A single histidine stands among the glutamates and small hydrophobic patches of the site studied here, a mostly helical surface of a bacterial P-II family nitrogen regulator. The binder is a helical miniprotein of 82 residues. Nothing is measured in a lab: a model predicts the structures, and its score for the interface decides each outcome.

Target sequence: MKLFVFICNKPEKMEEILEGFLEVGITGATIIDSLGMGRILATEVPIFAGLRKSFFGAATASNKTIISVIREPEKIQAAYHIIEEACGSLDDPGVGIAFTLPVESVKGLMPETE

Starting binder: TALDVVDRRLSPRARRRFYQVLRDGSRAAADPQADPLLIDTAAMRLRGILRQSGALREMREAFRRLGAPSPPAQRVLSQAVQ

This is the structural model for those sequences.
Amino acid sequence: MKLFVFICNKPEKMEEILEGFLEVGITGATIIDSLGMGRILATEVPIFAGLRKSFFGAATASNKTIISVIREPEKIQAAYHIIEEACGSLDDPGVGIAFTLPVESVKGLMPETE
Amino acid sequence: TALDVVDRRLSPRARRRFYQVLRDGSRAAADPQADPLLIDTAAMRLRGILRQSGALREMREAFRRLGAPSPPAQRVLSQAVQ
């Protein structure tokens, strides 16, 4: 049983990703608005002080993070394929990062659909 | 073919999605260099689309009687309806 994490730098692809997750039976995903350090540094470079006002808008919500506890390894592999179909290779710059962490124990996990 | 169920039962959007996934899965099934997990993912997606459309049971029955239009499509669909 793993915690699946995807830090998504293409938030416009989120609907496509979540639709794919539902198709493969991943129904318990949480989306968190997030902000990456690289985006903050790029928007706060002093030589562009006259443009700082824009970073309170679109630049502050530059990515979204998906988390989901996934029991079946084949659904984890399907999640990677769905993400790369929507966003392009995770090896490419500007896509994001996906990884898994072991979950030692869980309560409140909804039953998965088959 | 068993694909008549898809044409009759699925909404236009679900049908387009089903054929897109089937095409991609069949391409993977026909390519010996393809990652076998692509076939597994395609089958899971087709099952999900059929389930969401209420057509999984009818498709399973039609597939058992009629099969699929090609060996790669049959490989993906057999896995999807099982």
């Amino acid at each position: 049983m793993k915690l699946f994490v995807f830090i998504c730098n293409k938030p416009e692809k989120m609907e496509e990703i979540l639709e794919g997750f539902l198709e493969v039976g991943i129904t318990g995903a949480t989306i968190i608005d997030s902000l990456g350090m690289g985006r903050i540094l790029a928007t706060e470079v002093p030589i562009f002080a006259g443009l700082r006002k824009s970073f309170f808008g679109a630049a502050t919500a530059s990515n979204k993070t998906i988390i989901s506890v996934i029991r079946e390894p084949e659904k984890i592999q399907a999640a990677y394929h769905i993400i790369e179909e929507a966003c392009g290779s995770l090896d490419d710059p500007g896509v994001g990062i996906a990884f898994t962490l072991p979950v030692e124990s869980v309560k409140g996990l909804m039953p998965e659909t088959e | 073919t068993a694909l008549d169920v898809v044409d009759r039962r699925l909404s236009p959007r679900a049908r387009r999605r089903f054929y897109q996934v089937l095409r991609d899965g069949s391409r993977a099934a026909a390519d010996p260099q393809a990652d076998p997990l692509l076939i597994d993912t395609a089958a899971m997606r087709l099952r999900g689309i059929l389930r969401q459309s209420g057509a999984l049971r009818e498709m399973r029955e039609a597939f058992r009687r009629l099969g699929a239009p090609s060996p790669p499509a049959q490989r993906v669909l057999s896995q999807a309806v099982q």

At the start, binder helix 3 supplies most contacts. Its L37, L38 and T41 surround the target's histidine, H81, while its M44 rests on target V24 and E74. Binder R45, along with R17 from helix 2, forms salt bridges to target E23 and E85.

Round 1 tests R17L+R51K, which is predicted to bind far worse than the starting design. Binder R17 originally pairs with target E23 and E85, and R51 hydrogen-bonds to the backbone of target E114. The model cannot place the variant reliably. Leucine gives up a charge suited to this acidic surface, and lysine has fewer hydrogen-bonding options than arginine, so either mutation could be responsible.

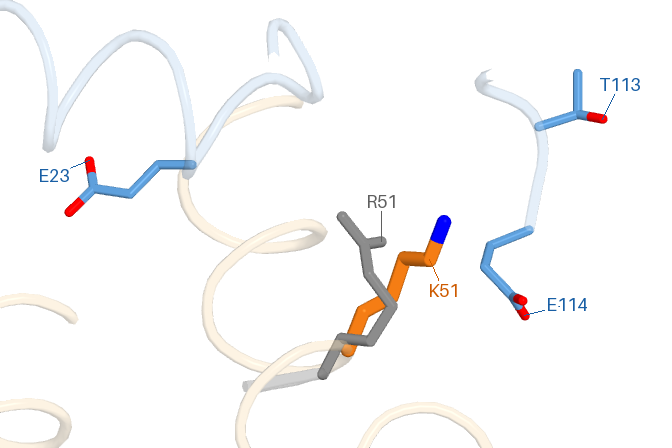
R51K near target E23, T113 and E114, with the old side chain in gray, the new one in orange and target residues in blue. Only one of the repeated predictions is pictured each time, with dashes for its possible hydrogen bonds; a bond that most other predictions lack is treated as absent in the text.

Round 2 tests L37S, which is far superior to the starting design by the score. On helix 3, leucine lies against target Q77 and H81. Serine keeps the Q77 contact and hydrogen-bonds to H81, suggesting that a small polar group suits these polar neighbors better than a hydrocarbon does. L37S is carried forward.

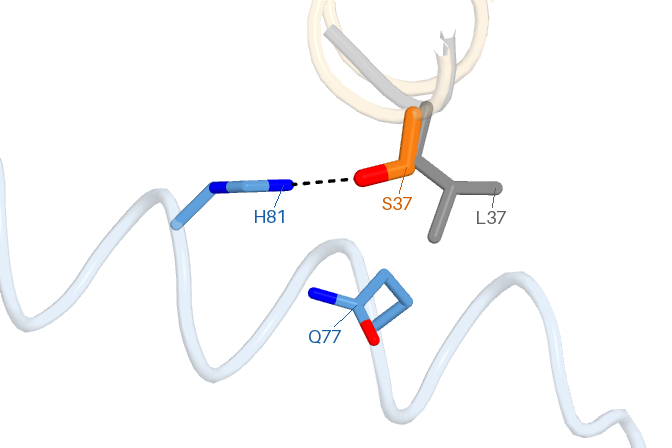
L37S beside target Q77 and H81.

In round 3, T41S+I49V is much less likely to bind, by the model, than the best design so far. Binder T41 sits against target A78 and H81, and I49 against target E23; the variant has no dependable placement. Each mutation removes just one carbon from helix 3. Close packing may therefore matter, although the pair does not reveal at which position.

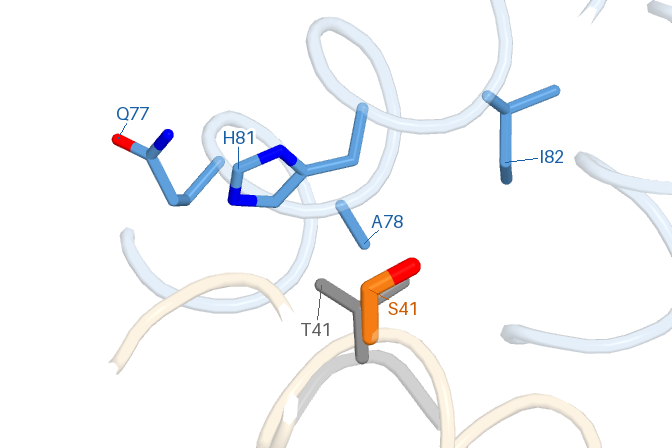
T41S overlaid on the earlier design's pose, with target Q77, A78, H81 and I82.

Round 4 introduces S37N, and the result is far inferior by the score. Asparagine still touches target H81 but loses serine's hydrogen bond to it and the contact with target Q77. Binder R45 also comes away from target V24. Polarity alone appears insufficient at position 37, where the shorter hydroxyl side chain probably has the better geometry.

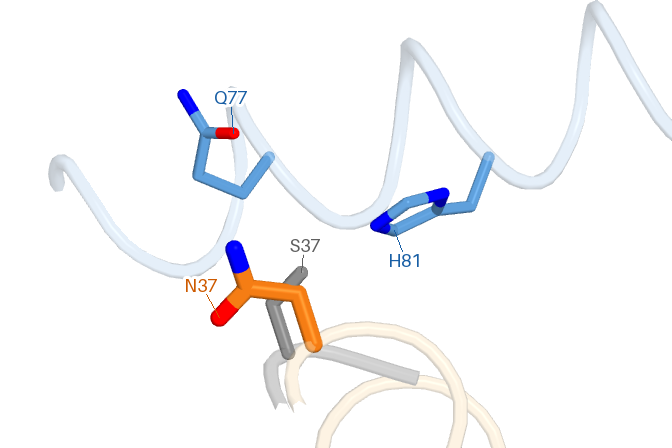
S37N beside target Q77 and H81.

Round 5 combines L38N+Q52H, both on helix 3, and is predicted to bind worse. N38 replaces leucine's packing against target H81 with a hydrogen bond. H52 settles against target L22, which glutamine only grazes, and binder S37 loses target Q77. The new contacts may not repay the lost nonpolar cover on H81, but the two mutations are not tested separately.

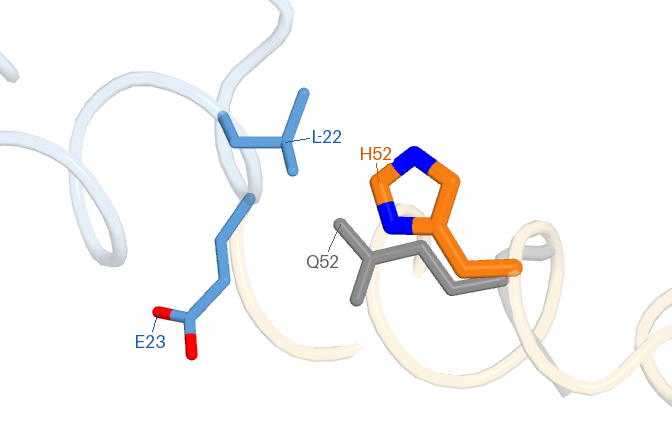
Q52H next to target L22 and E23.

In round 6, M44R makes binding much less likely, by the model. Methionine in the middle of helix 3 lies on target V24 and E74, whereas the arginine variant finds no convincing pose. Although E74 offers an opposite charge, a plausible reading is that the spot over V24 needs a flexible nonpolar side chain and accommodates a charged group poorly.

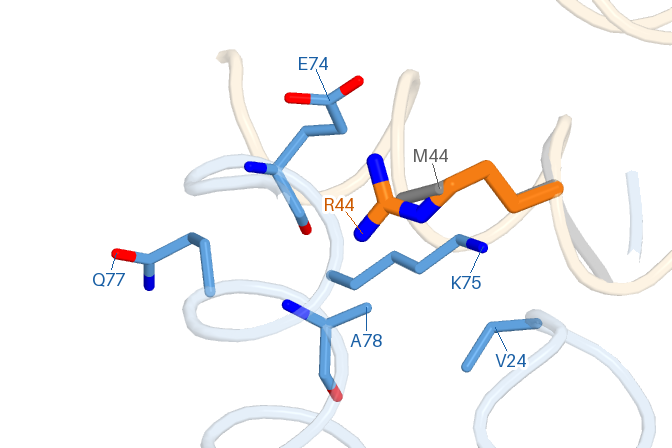
M44R overlaid on the earlier design's pose, with target V24, E74, K75, Q77 and A78.

Round 7 tests R13W+R45W, which is predicted to bind far worse. In the best design so far, R13 on helix 2 pairs with target E19, while R45 lies across target E23 and V24 and forms salt bridges to E23 and E85. The variant's position is uncertain. Tryptophan can replace none of these charge pairs, and its bulk may add to the cost.

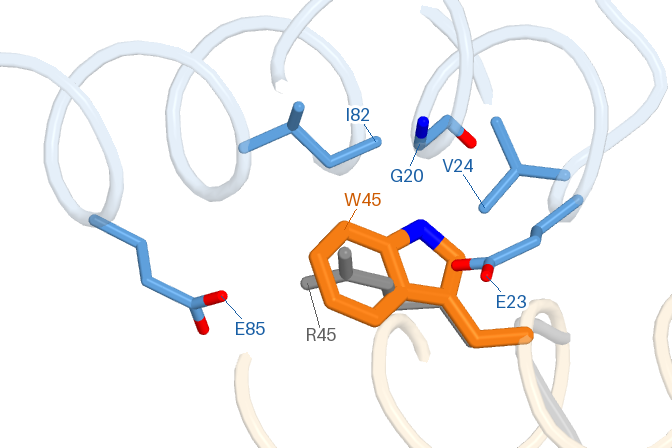
R45W overlaid on the earlier design's pose, with target G20, E23, V24, I82 and E85.

Round 8 makes the mutation I49L, which is about level by the score. Both isomers rest against target E23 from helix 3. Elsewhere, binder R17 gains a salt bridge to target E85 and binder S37 loses its contact with target Q77. The branching of residue 49 seems to matter little, and isoleucine is retained.

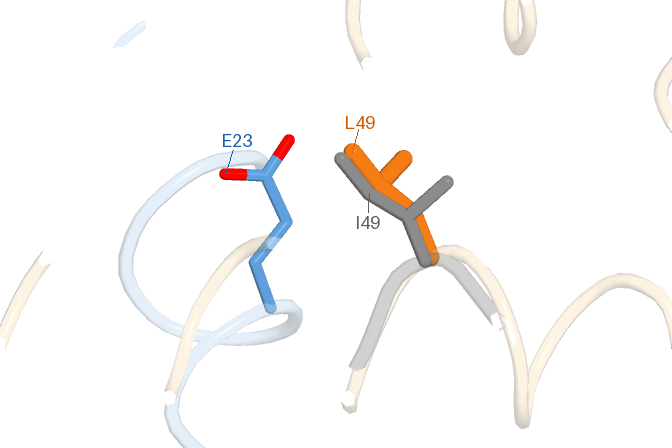
I49L beside target E23.

In round 9, R47I is far inferior by the score. R47, on helix 3, has no consistent contact with the target, and the variant yields no reliable pose, so the contacts do not explain the result. An effect on the binder's own helix or on its overall charge is possible.

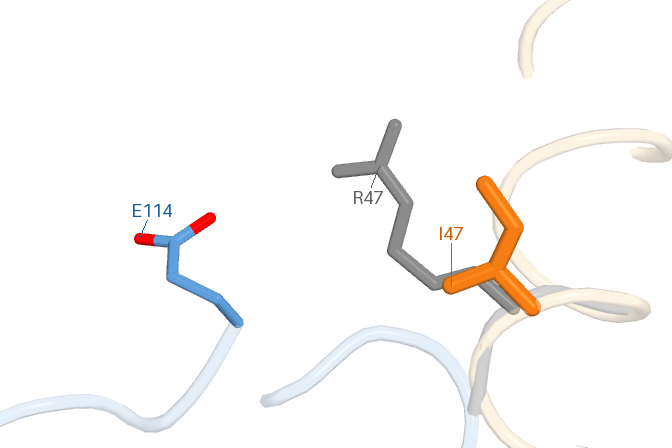
R47I overlaid on the earlier design's pose, with target E114.

Round 10 tests R45L alone, and the binder is predicted to bind far worse. The model no longer settles on a bound arrangement. Leucine could in principle mimic arginine's packing against target E23 and V24, but not its salt bridges to E23 and E85. This single mutation suggests that arginine's reach and charge are central to the interface.

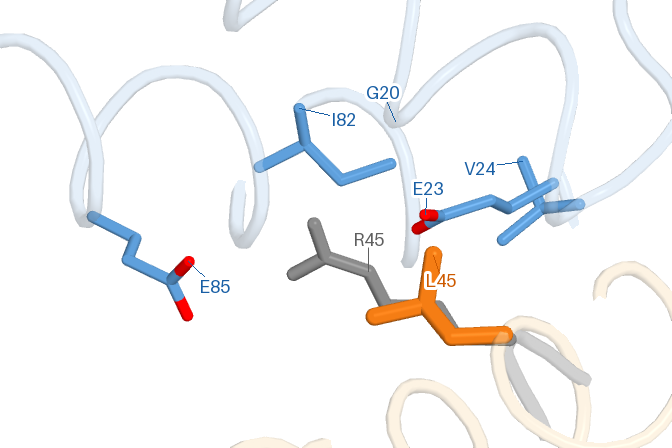
R45L overlaid on the earlier design's pose, with target G20, E23, V24, I82 and E85.

Round 11 pairs R13H+D35S and leaves predicted binding about the same. H13 hydrogen-bonds to target E19 in place of arginine's salt bridge. Binder loop residue D35 only brushes target Q77 and H81, and serine there makes no lasting contact; binder S37 again loses Q77. Both positions appear fairly tolerant, and neither mutation is kept.

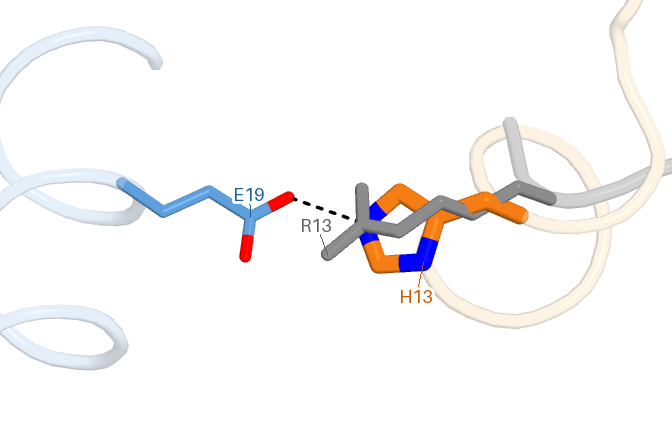
R13H beside target E19.

In round 12, V21I+D24R on helix 2 is superior by the score. Binder D24 holds a negative charge close to target E85, whereas arginine lies against that glutamate and forms a salt bridge. I21 just reaches target E23, where valine has no regular contact. Binder R17 also gains packing against target E19 and E23 and a salt bridge to E19. Turning repulsion into attraction is the simplest explanation, though the share of each mutation is unknown. Both are carried forward with L37S.

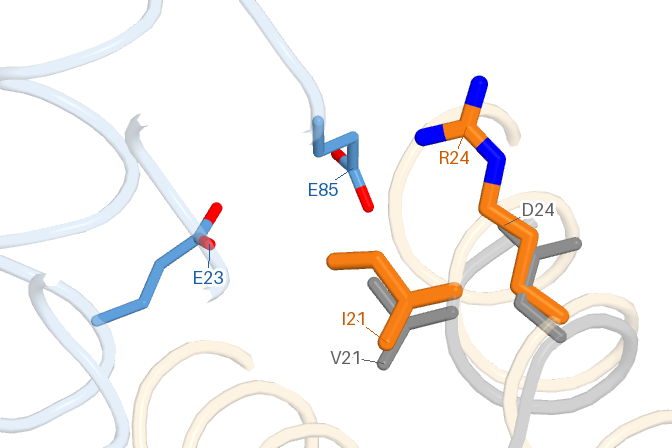
D24R and V21I with target E23 and E85.

Round 13 tests L38T+R45N, which is much less likely to bind, by the model, than the best design so far. Beforehand, binder L38 covers target H81, and R45 touches target E23, V24 and now I82 while pairing with E23 and E85. No trustworthy pose emerges for the variant. Short, neutral asparagine is unlikely to span both glutamates, and threonine may cover the histidine less well.

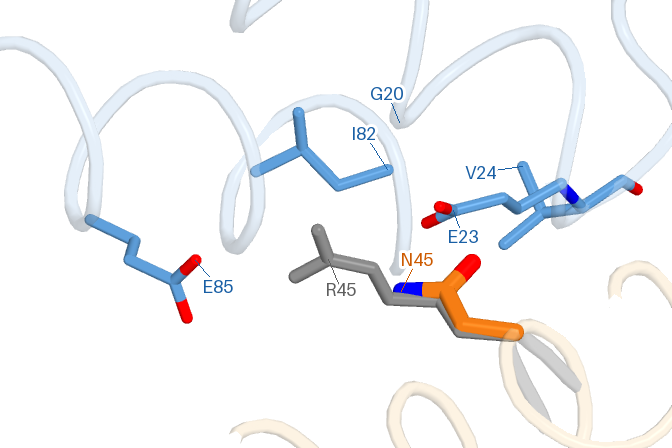
R45N overlaid on the earlier design's pose, with target G20, E23, V24, I82 and E85.

Round 14 changes the same positions with L38A+R45H and is far inferior by the score. The variant's contacts cannot be assigned with confidence. Alanine offers little surface to target H81, and histidine, shorter than arginine and mostly uncharged, is presumably a poor partner for target E23 and E85. The result agrees with R45L but leaves the separate cost at position 38 open.

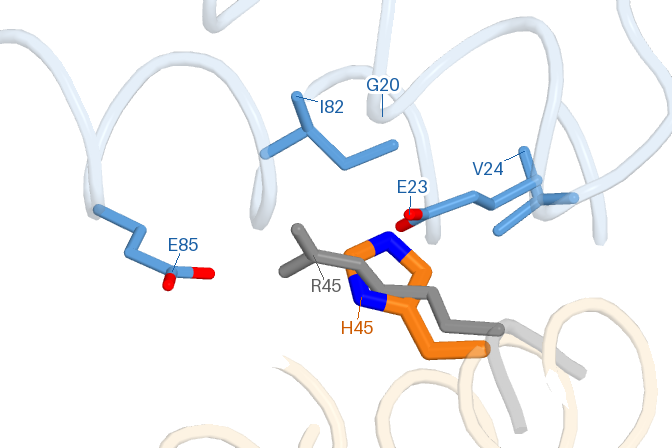
R45H among target G20, E23, V24, I82 and E85.

In round 15, D40R+G48F on helix 3 is predicted to bind better. Glycine at position 48 hardly meets target E23, while phenylalanine lies against both L22 and E23 of the target. Binder R45 gives up target I82, and binder I49 gives up E23. Residue 40 has no stable target contact in either form. The ring plausibly fills unused space, but removing a helical glycine or adding positive charge opposite an acidic target could also contribute. Both mutations are carried forward.

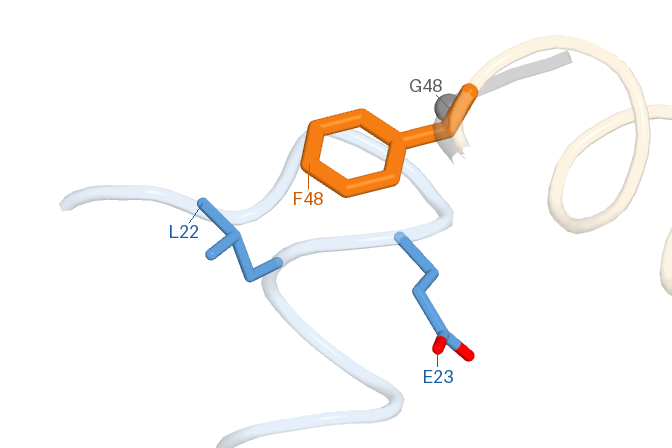
G48F beside target L22 and E23.

Round 16 tests L22Y+L66A, which is about as likely to bind, by the model, as the best design so far. Binder positions 22 and 66, on helices 2 and 4, make no sustained contact with the target before or after mutation, which probably accounts for the lack of effect. Neither change is kept.

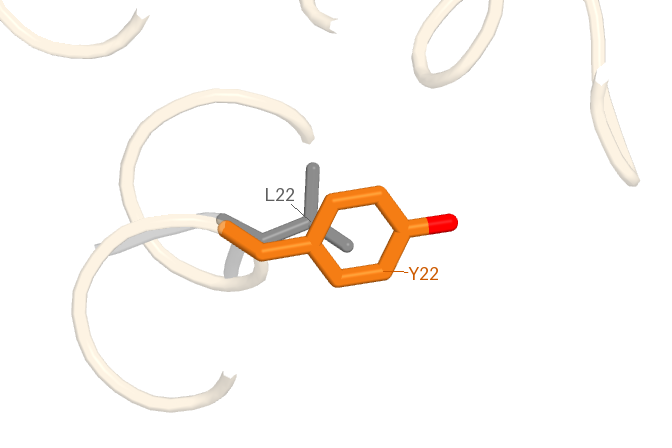
The binder's L22Y, with no target residue close enough to be drawn.

Round 17 tests P69A+S78R, which is roughly equal by the score. Neither binder position, 69 in a loop or 78 on helix 5, engages the target in either form. Positive charge added away from the interface appears to offer little here, and the pair is not adopted.

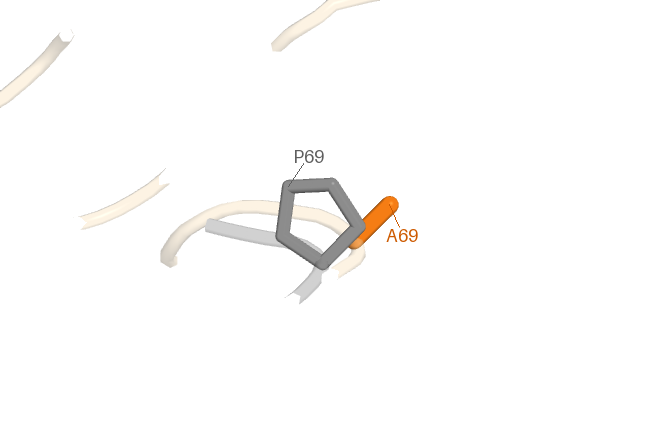
The binder's P69A, with no target residue near enough to be shown.

The best design overall is that of round 15, carrying V21I+D24R+L37S+D40R+G48F. It is predicted to bind far better than the starting design, and its interface is modelled with confidence.

Final binder: TALDVVDRRLSPRARRRFYQILRRGSRAAADPQADPSLIRTAAMRLRFILRQSGALREMREAFRRLGAPSPPAQRVLSQAVQ

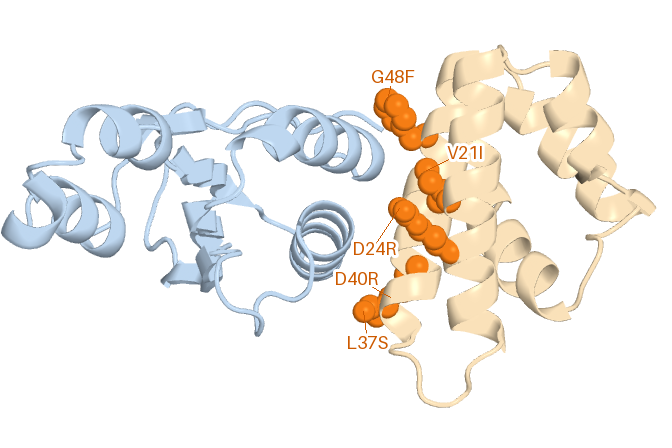
The whole final complex, with the target in pale blue, the binder in pale orange and side chains that differ from the start as orange spheres.

For this target, the predictions favor a binder that meets the glutamates with well-placed arginines. Binder R45 has the strongest support: it bridges target E23 and E85, and every variant that replaces it is predicted to bind far worse. Around it, binder R17 pairs with target E19 and E23, R24 with E85, and R51 with E114, while the pairing of R13 with target E19 seems more negotiable. At target H81, the favored arrangement is a small hydrogen-bonding serine at binder position 37, with L38 and T41 packed alongside. Nonpolar side chains suit the hydrophobic patches, with binder M44 on target V24 and F48 on target L22 and neighboring E23.

The predictions argue against an acidic residue facing target E85, arginine at binder position 44, and leucine or asparagine at 37. They also disfavor trimming binder positions 41 and 49 together, and replacing R47 with isoleucine even though it has no steady contact with the target.